Designing an antibody Fv against a RelE/ParE family toxin

The target is a bacterial RelE/ParE family toxin from a type II toxin-antitoxin system. Every structure and binding outcome here is computed, not measured.

Target sequence: MSYQVLVGHEAEKTIVKLDRTTAGRIRDQIRKIAANPFDPRISNQLKMTPEKRYSRVGDWRIVYEVNEIQKVIDVSAVQHRSRVYKELKK

Starting design: VH: QVQLVQSGAEVKKPGSSVKVSCKASGYTSSDTTVHWVRQAPGQGLEWMGEILPSSGDADYNQRFKGRVTITADESTSTAYMELSSLRSEDTAVYYCARHDWSGDSYISIWGQGTLVTVSS VL: DIVMTQTPLSLSVTPGQPASISCRSSQSDSTFPYDNELHWYLQKPGQSPQLLIYEVSNRASGVPDRFSGSGSGTDFTLKISRVEAEDVGVYYCMQEHWDTYTFGQGTKLEIK

Structure prediction before any mutation:
């Protein structure tokens, strides 16, 4: 039985702005995460926030957290890799 | 399958500019980055910059500071790289490259390259 | 400012023998949020570069399993378990770091 996925408001805003193919690949990857959120082939720990994990789709990164008690995956961000630098600007 | 087709070879004088085009044939996405990489004769690969066509956001290698401009036209699936104030050391083959949606995952689609020769 | 140093710069290998190429990054930035942004390309004579390995160890589509990548931090290795004549060319590592990409200087592989 898969985890239940909750896509956060900001992540959803990003996905709906993407072209159809890119959005589709990201939603497919989210389904893979739901099936096995710790699969080492698709999941990595995020260095600065180790309670969060990420997965890659081309230039895009899906940032999520796994709630094992509730069996829920919270997707908090879908980010283009280059924008991480610009968003960390003070 | 996607192919990147670049504009033809050019011969330029020092001080002028060149604009190389890179057109995707086949299916492509505006939400994947287009990269520009050059290679001087007998030399290694040098990353010049990138653009995300959907946003128009570009990033540049600081070594080219102010001389390179990368743009994209979503309606024609074409990216452009313009290098200004050309010098003889800018003689190189210029490549564009992108991710492959249909396969797997990283920058694997490369154009055929465009030779730009800068000579007086 | 990142420099990617490849060793050796040139290899001459008897067919069927193994080859190993090292790539070392001058930058170890623990604040970068994403890991394993090291990739390998092969440029065969007269051709555009071709992706071999992405994200340290994943073979690109169509790449034979005699190619493998490994490493972490600042030290990365590409191995060819049994070199074949079609493997001739120049091998480049490339590191993605923040909004920039940096190639190594290249390793030329030739058949002895």
């Amino acid at each position: 039985m898969s985890y239940q996925v909750l896509v956060g408001h900001e992540a959803e805003k990003t996905i709906v702005k993407l072209d159809r193919t890119t959005a589709g690949r990201i939603r497919d990857q989210i389904r893979k995460i739901a099936a096995n959120p710790f699969d080492p082939r698709i999941s990595n720990q995020l260095k600065m926030t180790p309670e969060k994990r990420y997965s890659r789709v081309g230039d895009w990164r899906i940032v999520y957290e796994v709630n094992e008690i509730q069996k829920v995956i919270d997707v908090s961000a879908v980010q283009h890799r280059s924008r991480v630098y610009k968003e960390l600007k003070k | 399958q996607v192919q990147l087709v670049q504009s033809g070879a050019e011969v330029k004088k020092p001080g002028s500019s060149v604009k190389v085009s890179c057109k995707a044939s086949g299916y492509t996405s505006s939400d994947t980055t287009v990269h520009w990489v050059r290679q001087a004769p007998g030399q290694g690969l040098e990353w010049m910059g990138e653009i995300l066509p959907s946003s128009g956001d570009a990033d540049y290698n600081q070594r080219f500071k102010g001389r390179v401009t990368i743009t994209a036209d979503e309606s024609t699936s074409t990216a452009y790289m313009e290098l200004s104030s050309l010098r003889s050391e800018d003689t190189a083959v210029y490549y564009c490259a992108r991710h492959d949606w249909s396969g797997d995952s990283y920058i694997s689609i490369w154009g055929q390259g465009t030779l730009v020769t800068v000579s007086s | 400012d990142i420099v990617m140093t490849q060793t050796p710069l040139s290899l001459s290998v008897t067919p069927g023998q193994p080859a190993s190429i090292s790539c070392r990054s001058s930058q170890s930035d623990s604040t970068f949020p994403y890991d394993n942004e090291l990739h390998w390309y092969l440029q065969k004579p007269g051709q555009s570069p071709q992706l071999l390995i992405y994200e340290v160890s994943n073979r690109a589509s169509g790449v034979p399993d005699r190619f493998s990548g490994s490493g972490s931090g600042t030290d990365f290795t590409l191995k060819i378990s049994r070199v074949e004549a079609e493997d001739v060319g120049v091998y480049y590592c490339m590191q993605e770091h923040w909004d920039t990409y940096t190639f190594g200087q290249g390793t030329k592989l030739e058949i002895k």

Numbering runs sequentially along each chain. Binder residues are labelled VH or VL, and all others belong to the target.

The starting design sets acidic side chains against a largely basic surface. VH E50 and VL E96 pair with target R81, VL E37 with R56 and R61, and VL D35 with K47. VL Y34 and VL W98 share a hydrophobic patch around target V84, while the first and third VH loops reach target D19, T22 and R25.

Round 1. The edits are VH E50R, VL S30A and VL Y34K. Originally, VH E50 pairs with target R81, VL S30 grazes K47, and VL Y34 covers L46, Y54 and V84. The variant should bind less tightly than the working design, here the starting sequence. No reliable pose emerges. Adding positive charge to face a basic surface is a plausible cause.

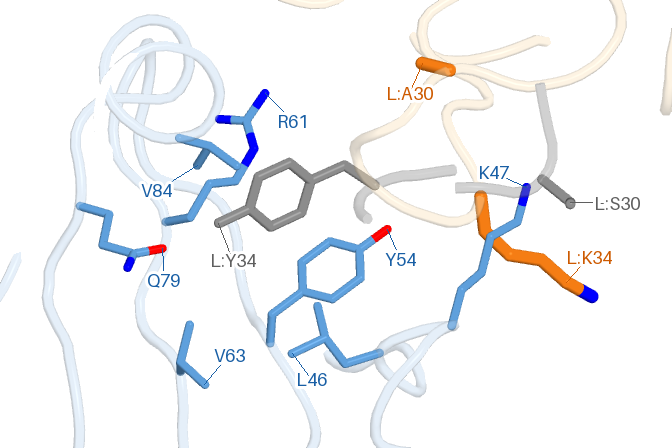
VL Y34K and VL S30A overlaid on the earlier pose near target L46, K47, Y54 and V84, with old side chains gray, new ones orange and target residues blue. The close-ups each come from a single predicted structure, whose polar contacts are dashed; the text follows the consensus of the predictions, so the two can differ.

Round 2. VH Y27N and VH D31A replace residues touching target T21 and L18, D19, T22 and W60, respectively, while VL E37K replaces a partner of R56 and R61. With these included, the binder is predicted to fall far below the working design. Its placement is uncertain. Lysine facing two arginines probably hurts, though no edit is tested separately.

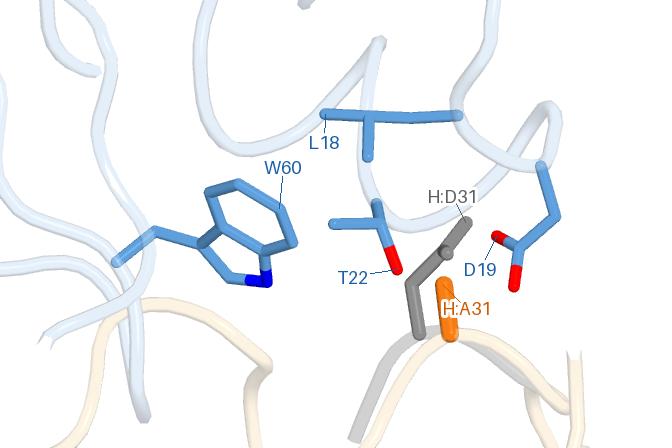
VH D31A overlaid on the earlier pose, with target L18, D19, T22 and W60.

Round 3. VH H99P replaces a histidine lying against target G58 and hydrogen-bonding to target D59, and VL S30D changes a residue grazing K47. This variant is a weaker predicted binder than the working design. Its contacts cannot be read reliably, but proline may distort the loop as well as remove the hydrogen bond.

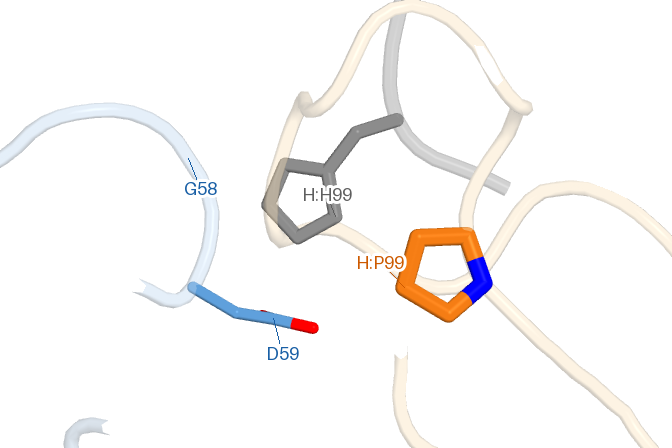
VH H99P beside target G58 and D59.

Round 4. VL E55I replaces a glutamate salt-bridged to target R56. The predicted effect on binding is about neutral, and the edit is not kept. Isoleucine still rests against R56, suggesting that this charge pair is dispensable.

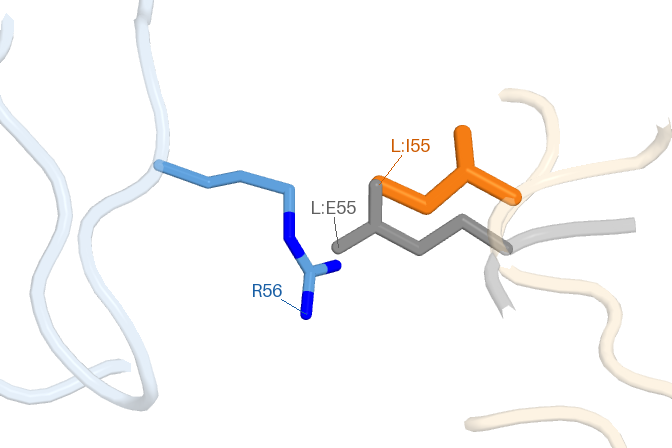
VL E55I beside target R56.

Round 5. VH D31H, VH E50Y and VH L52N alter, respectively, the contacts around target D19, a salt bridge to R81 and packing against H80. Together they greatly weaken predicted binding. There is no dependable pose, so crowding, lost charge and lost packing all remain possible causes.

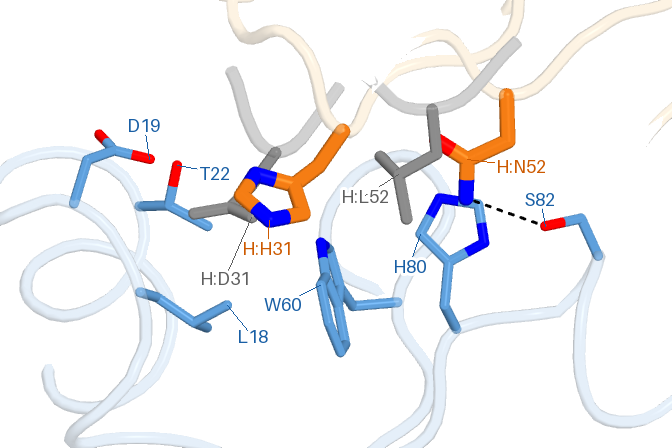
VH D31H and VH L52N near target D19, T22, W60 and H80.

Round 6. VH D31Q alone replaces the aspartate that sits against target L18 and T22 and hydrogen-bonds to the D19 backbone. The variant should bind less tightly than the working design. The model cannot place it with confidence. Glutamine may simply be too long for this site.

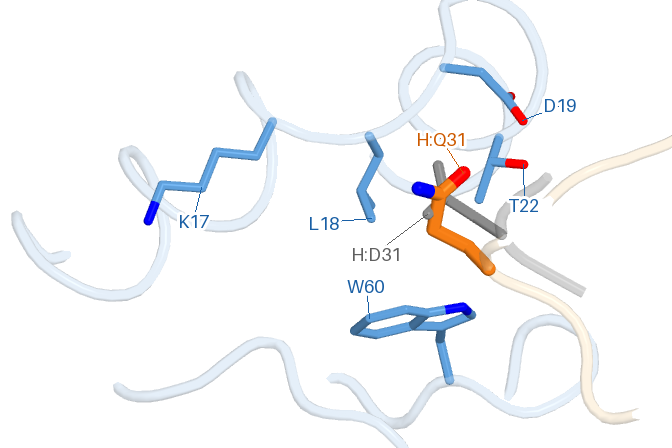
VH D31Q among target K17, L18, D19, T22 and W60.

Round 7. VL D35E lengthens a residue that pairs with target K47 and bonds through its backbone to R56. With this edit, the binder is expected to track the working design closely, and it is not adopted. Glutamate touches K47 without the salt bridge, and its backbone bonds to Y54 instead, perhaps a roughly even exchange.

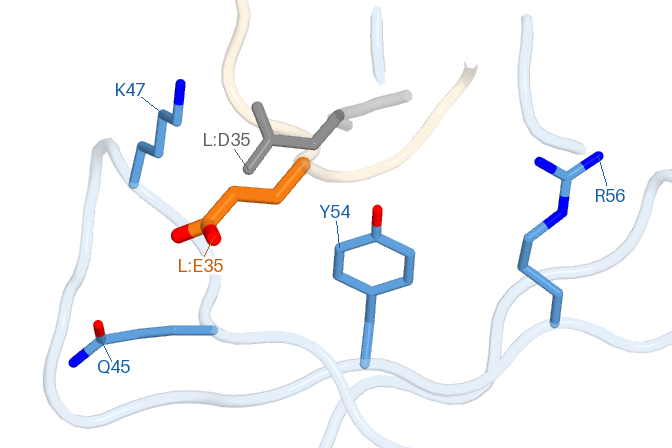
VL D35E near target Q45, K47, Y54 and R56.

Round 8. VH D31S replaces the aspartate beside target D19, and VL T31E changes a residue brushing M48. This variant is about equal to the working design in predicted binding and is set aside. Serine hydrogen-bonds to D19 and keeps the backbone bond to W60, while glutamate still only brushes M48. A small polar residue appears adequate at VH 31.

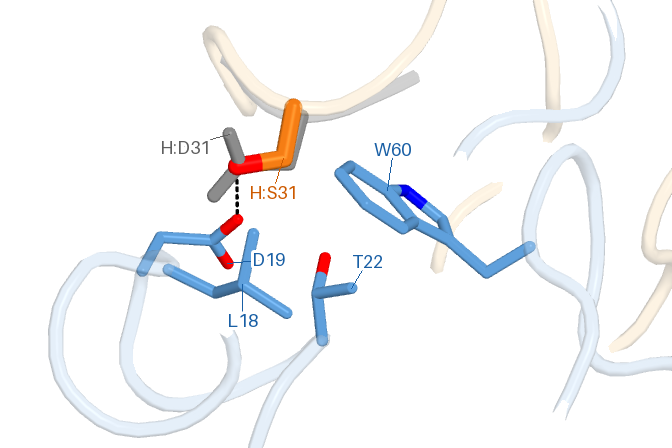
VH D31S among target L18, D19, T22 and W60.

Round 9. VL T31E, near target M48, now accompanies VL Y101F, which removes the hydroxyl from a tyrosine that both packs against and hydrogen-bonds to R81. The prediction is strongly favorable, and the variant becomes the working design. Phenylalanine keeps the packing, glutamate makes no lasting contact, and VH W101 gains contacts with target T22 and G58. The plain ring may suit R81 better, but neither edit is tested alone.

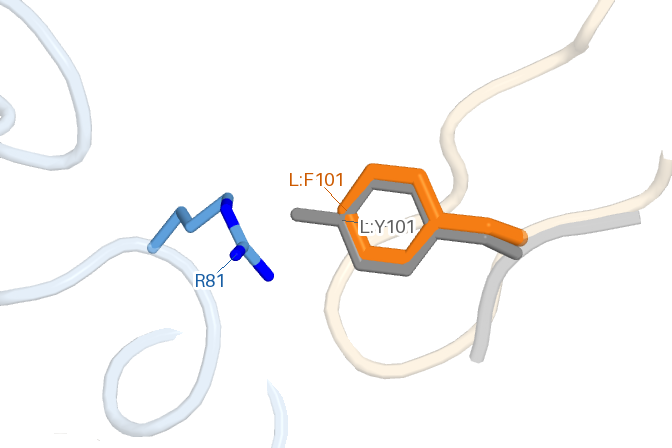
VL Y101F beside target R81.

Round 10. VH D31N neutralizes the residue beside target D19, VL E31T reverts a noncontacting position, and VL W98G removes a ring lying on Y85. These edits weaken predicted binding. Asparagine retains similar contacts and threonine skims M48 and L88, while glycine keeps only the backbone bond to R81. Lost aromatic packing is a likely contributor.

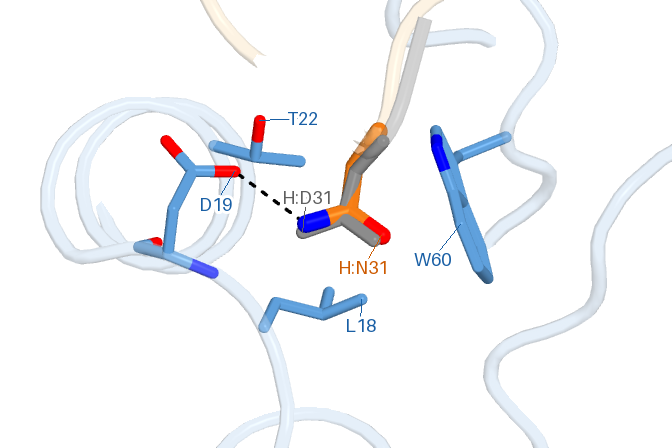
VH D31N among target L18, D19, T22 and W60.

Round 11. VL Y34S removes a ring now resting on target Y54, R61 and V84. The variant should bind more tightly than the working design, and it takes over that role. Serine makes no persistent contact, but VL W98 gains packing against L46, Y54 and R61. The smaller residue seems to leave room for tryptophan to fill the patch.

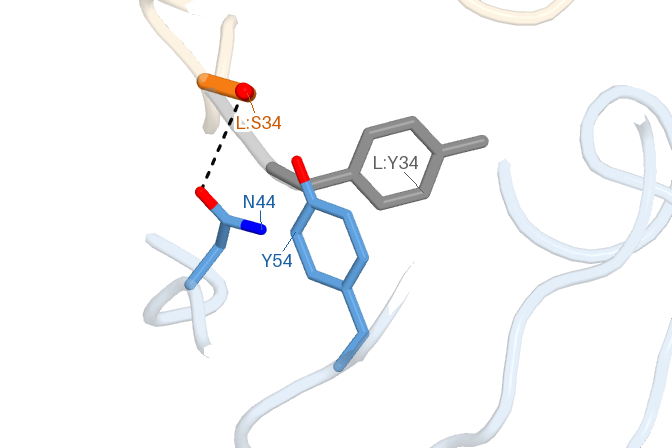
VL Y34S near target N44 and Y54, with the old binder overlaid on the new pose.

Round 12. The edits are VH T33S, VH D57N and VL H97L. The threonine hydrogen-bonds to target D59 and H80, the aspartate now has no stable partner, and the histidine grazes Y85. With all three, the binder is predicted to outbind the working design, so they are carried forward. Serine keeps the H80 bond and its backbone bond to target D59, asparagine skims R83, and leucine makes no lasting contact. VL D29 gains a salt bridge to K47 while VL E96 loses one to R81. These contacts do not clearly explain the gain.

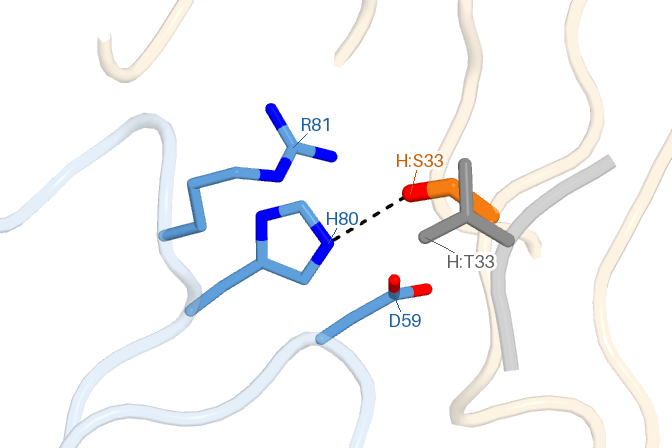
VH T33S near target D59, H80 and R81.

Round 13. VH S29Y replaces a serine hydrogen-bonded to target D19, and VL D29E lengthens the partner of K47. This variant is a weaker modelled binder than the working design. Tyrosine finds no regular contact and glutamate hardly reaches K47. Both interactions may depend on short side chains, though their separate costs are unknown.

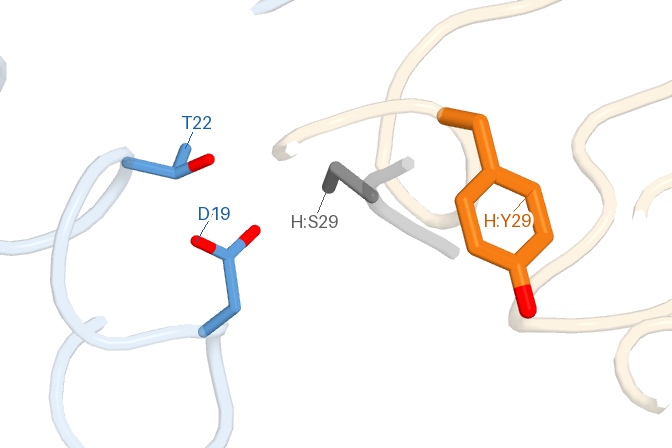
VH S29Y near target D19 and T22.

Round 14. VL P33E replaces a proline in slight contact with target K47 and Y85. The computed effect is unfavorable. Glutamate only grazes K47, and VL D29 loses its salt bridge to that lysine. Proline may hold the loop in a shape that positions its neighbors.

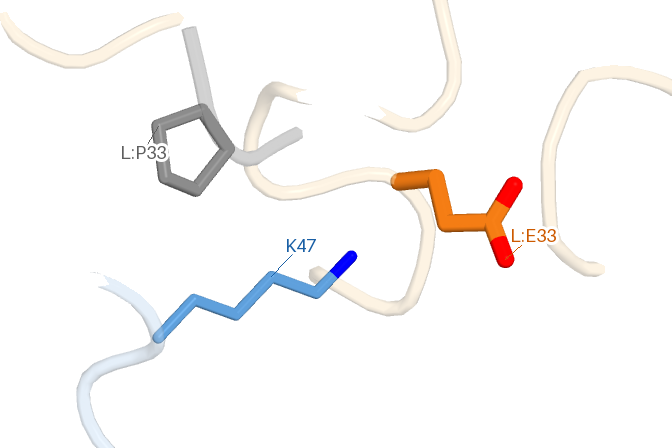
VL P33E near target K47, with the old binder overlaid on the new pose.

Round 15. VH D59I replaces an aspartate hydrogen-bonded to target S82, and VL P33Y replaces the same proline near K47. The pair sharply weakens predicted binding. Isoleucine touches S82 without the hydrogen bond, and the tyrosine backbone bonds to K47. A lost polar contact and an altered loop could both contribute.

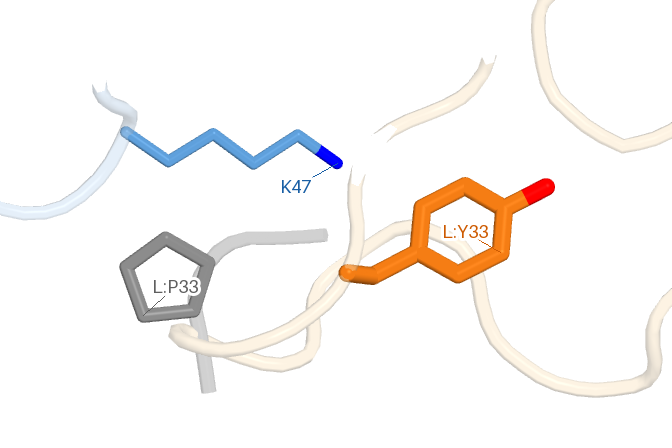
VL P33Y near target K47, with the old binder overlaid on the new pose.

Round 16. VH D31A, VH S33D and VL F101N change residues contacting target D19, target D59 and R81, respectively. The variant should bind far less tightly than the working design. The pose shifts, alanine loses the D19 bond, and asparagine scarcely meets R81. Both VH D33 and VH E50 lie close to target D59, so repulsion probably compounds the lost packing.

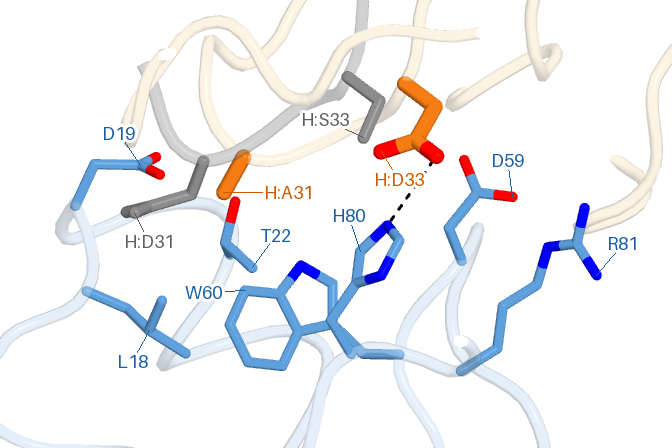
VH D31A and VH S33D near target D19, T22, D59, W60 and H80.

The best design is that of round 12, carrying VH T33S and D57N with VL T31E, Y34S, H97L and Y101F. It has a confidently modelled interface and is predicted to bind far better than the start.

Final design: VH: QVQLVQSGAEVKKPGSSVKVSCKASGYTSSDTSVHWVRQAPGQGLEWMGEILPSSGNADYNQRFKGRVTITADESTSTAYMELSSLRSEDTAVYYCARHDWSGDSYISIWGQGTLVTVSS VL: DIVMTQTPLSLSVTPGQPASISCRSSQSDSEFPSDNELHWYLQKPGQSPQLLIYEVSNRASGVPDRFSGSGSGTDFTLKISRVEAEDVGVYYCMQELWDTFTFGQGTKLEIK

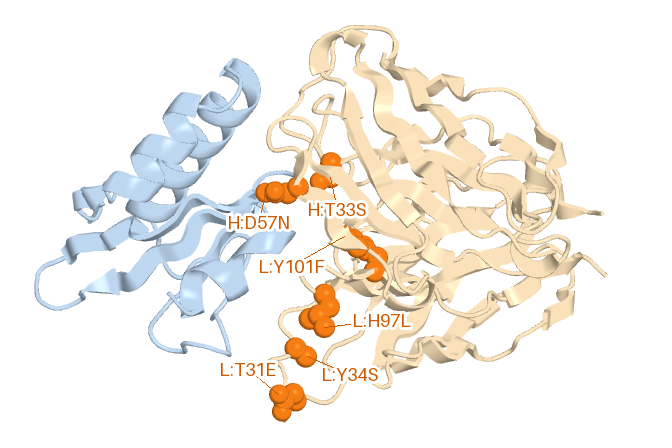
The final complex, with the target pale blue, the binder pale orange and side chains that differ from the start as orange spheres.

The predictions favor aromatic packing surrounded by well-placed acids. VL W98 covers target L46, Y54, R61 and V84, apparently helped by a small residue at VL 34. VL F101 lies against R81, and VH W101 against T21, T22 and R25. Acids at VH 50 and VL 29, 37 and 96 meet target R81, K47, R56 and R61, respectively, whereas the charge at VL 55 seems optional.

The models also prefer short polar side chains at VH 29, 31, 33 and 59, and proline at VL 33. They disfavor positive charges facing the basic surface, longer residues at VH 31, an acid at VH 33, and removal of the rings at VL 98 and 101. Many of these preferences come from combined edits, so they are less certain than those seen singly at VH 31 and VL 33, 34 and 55.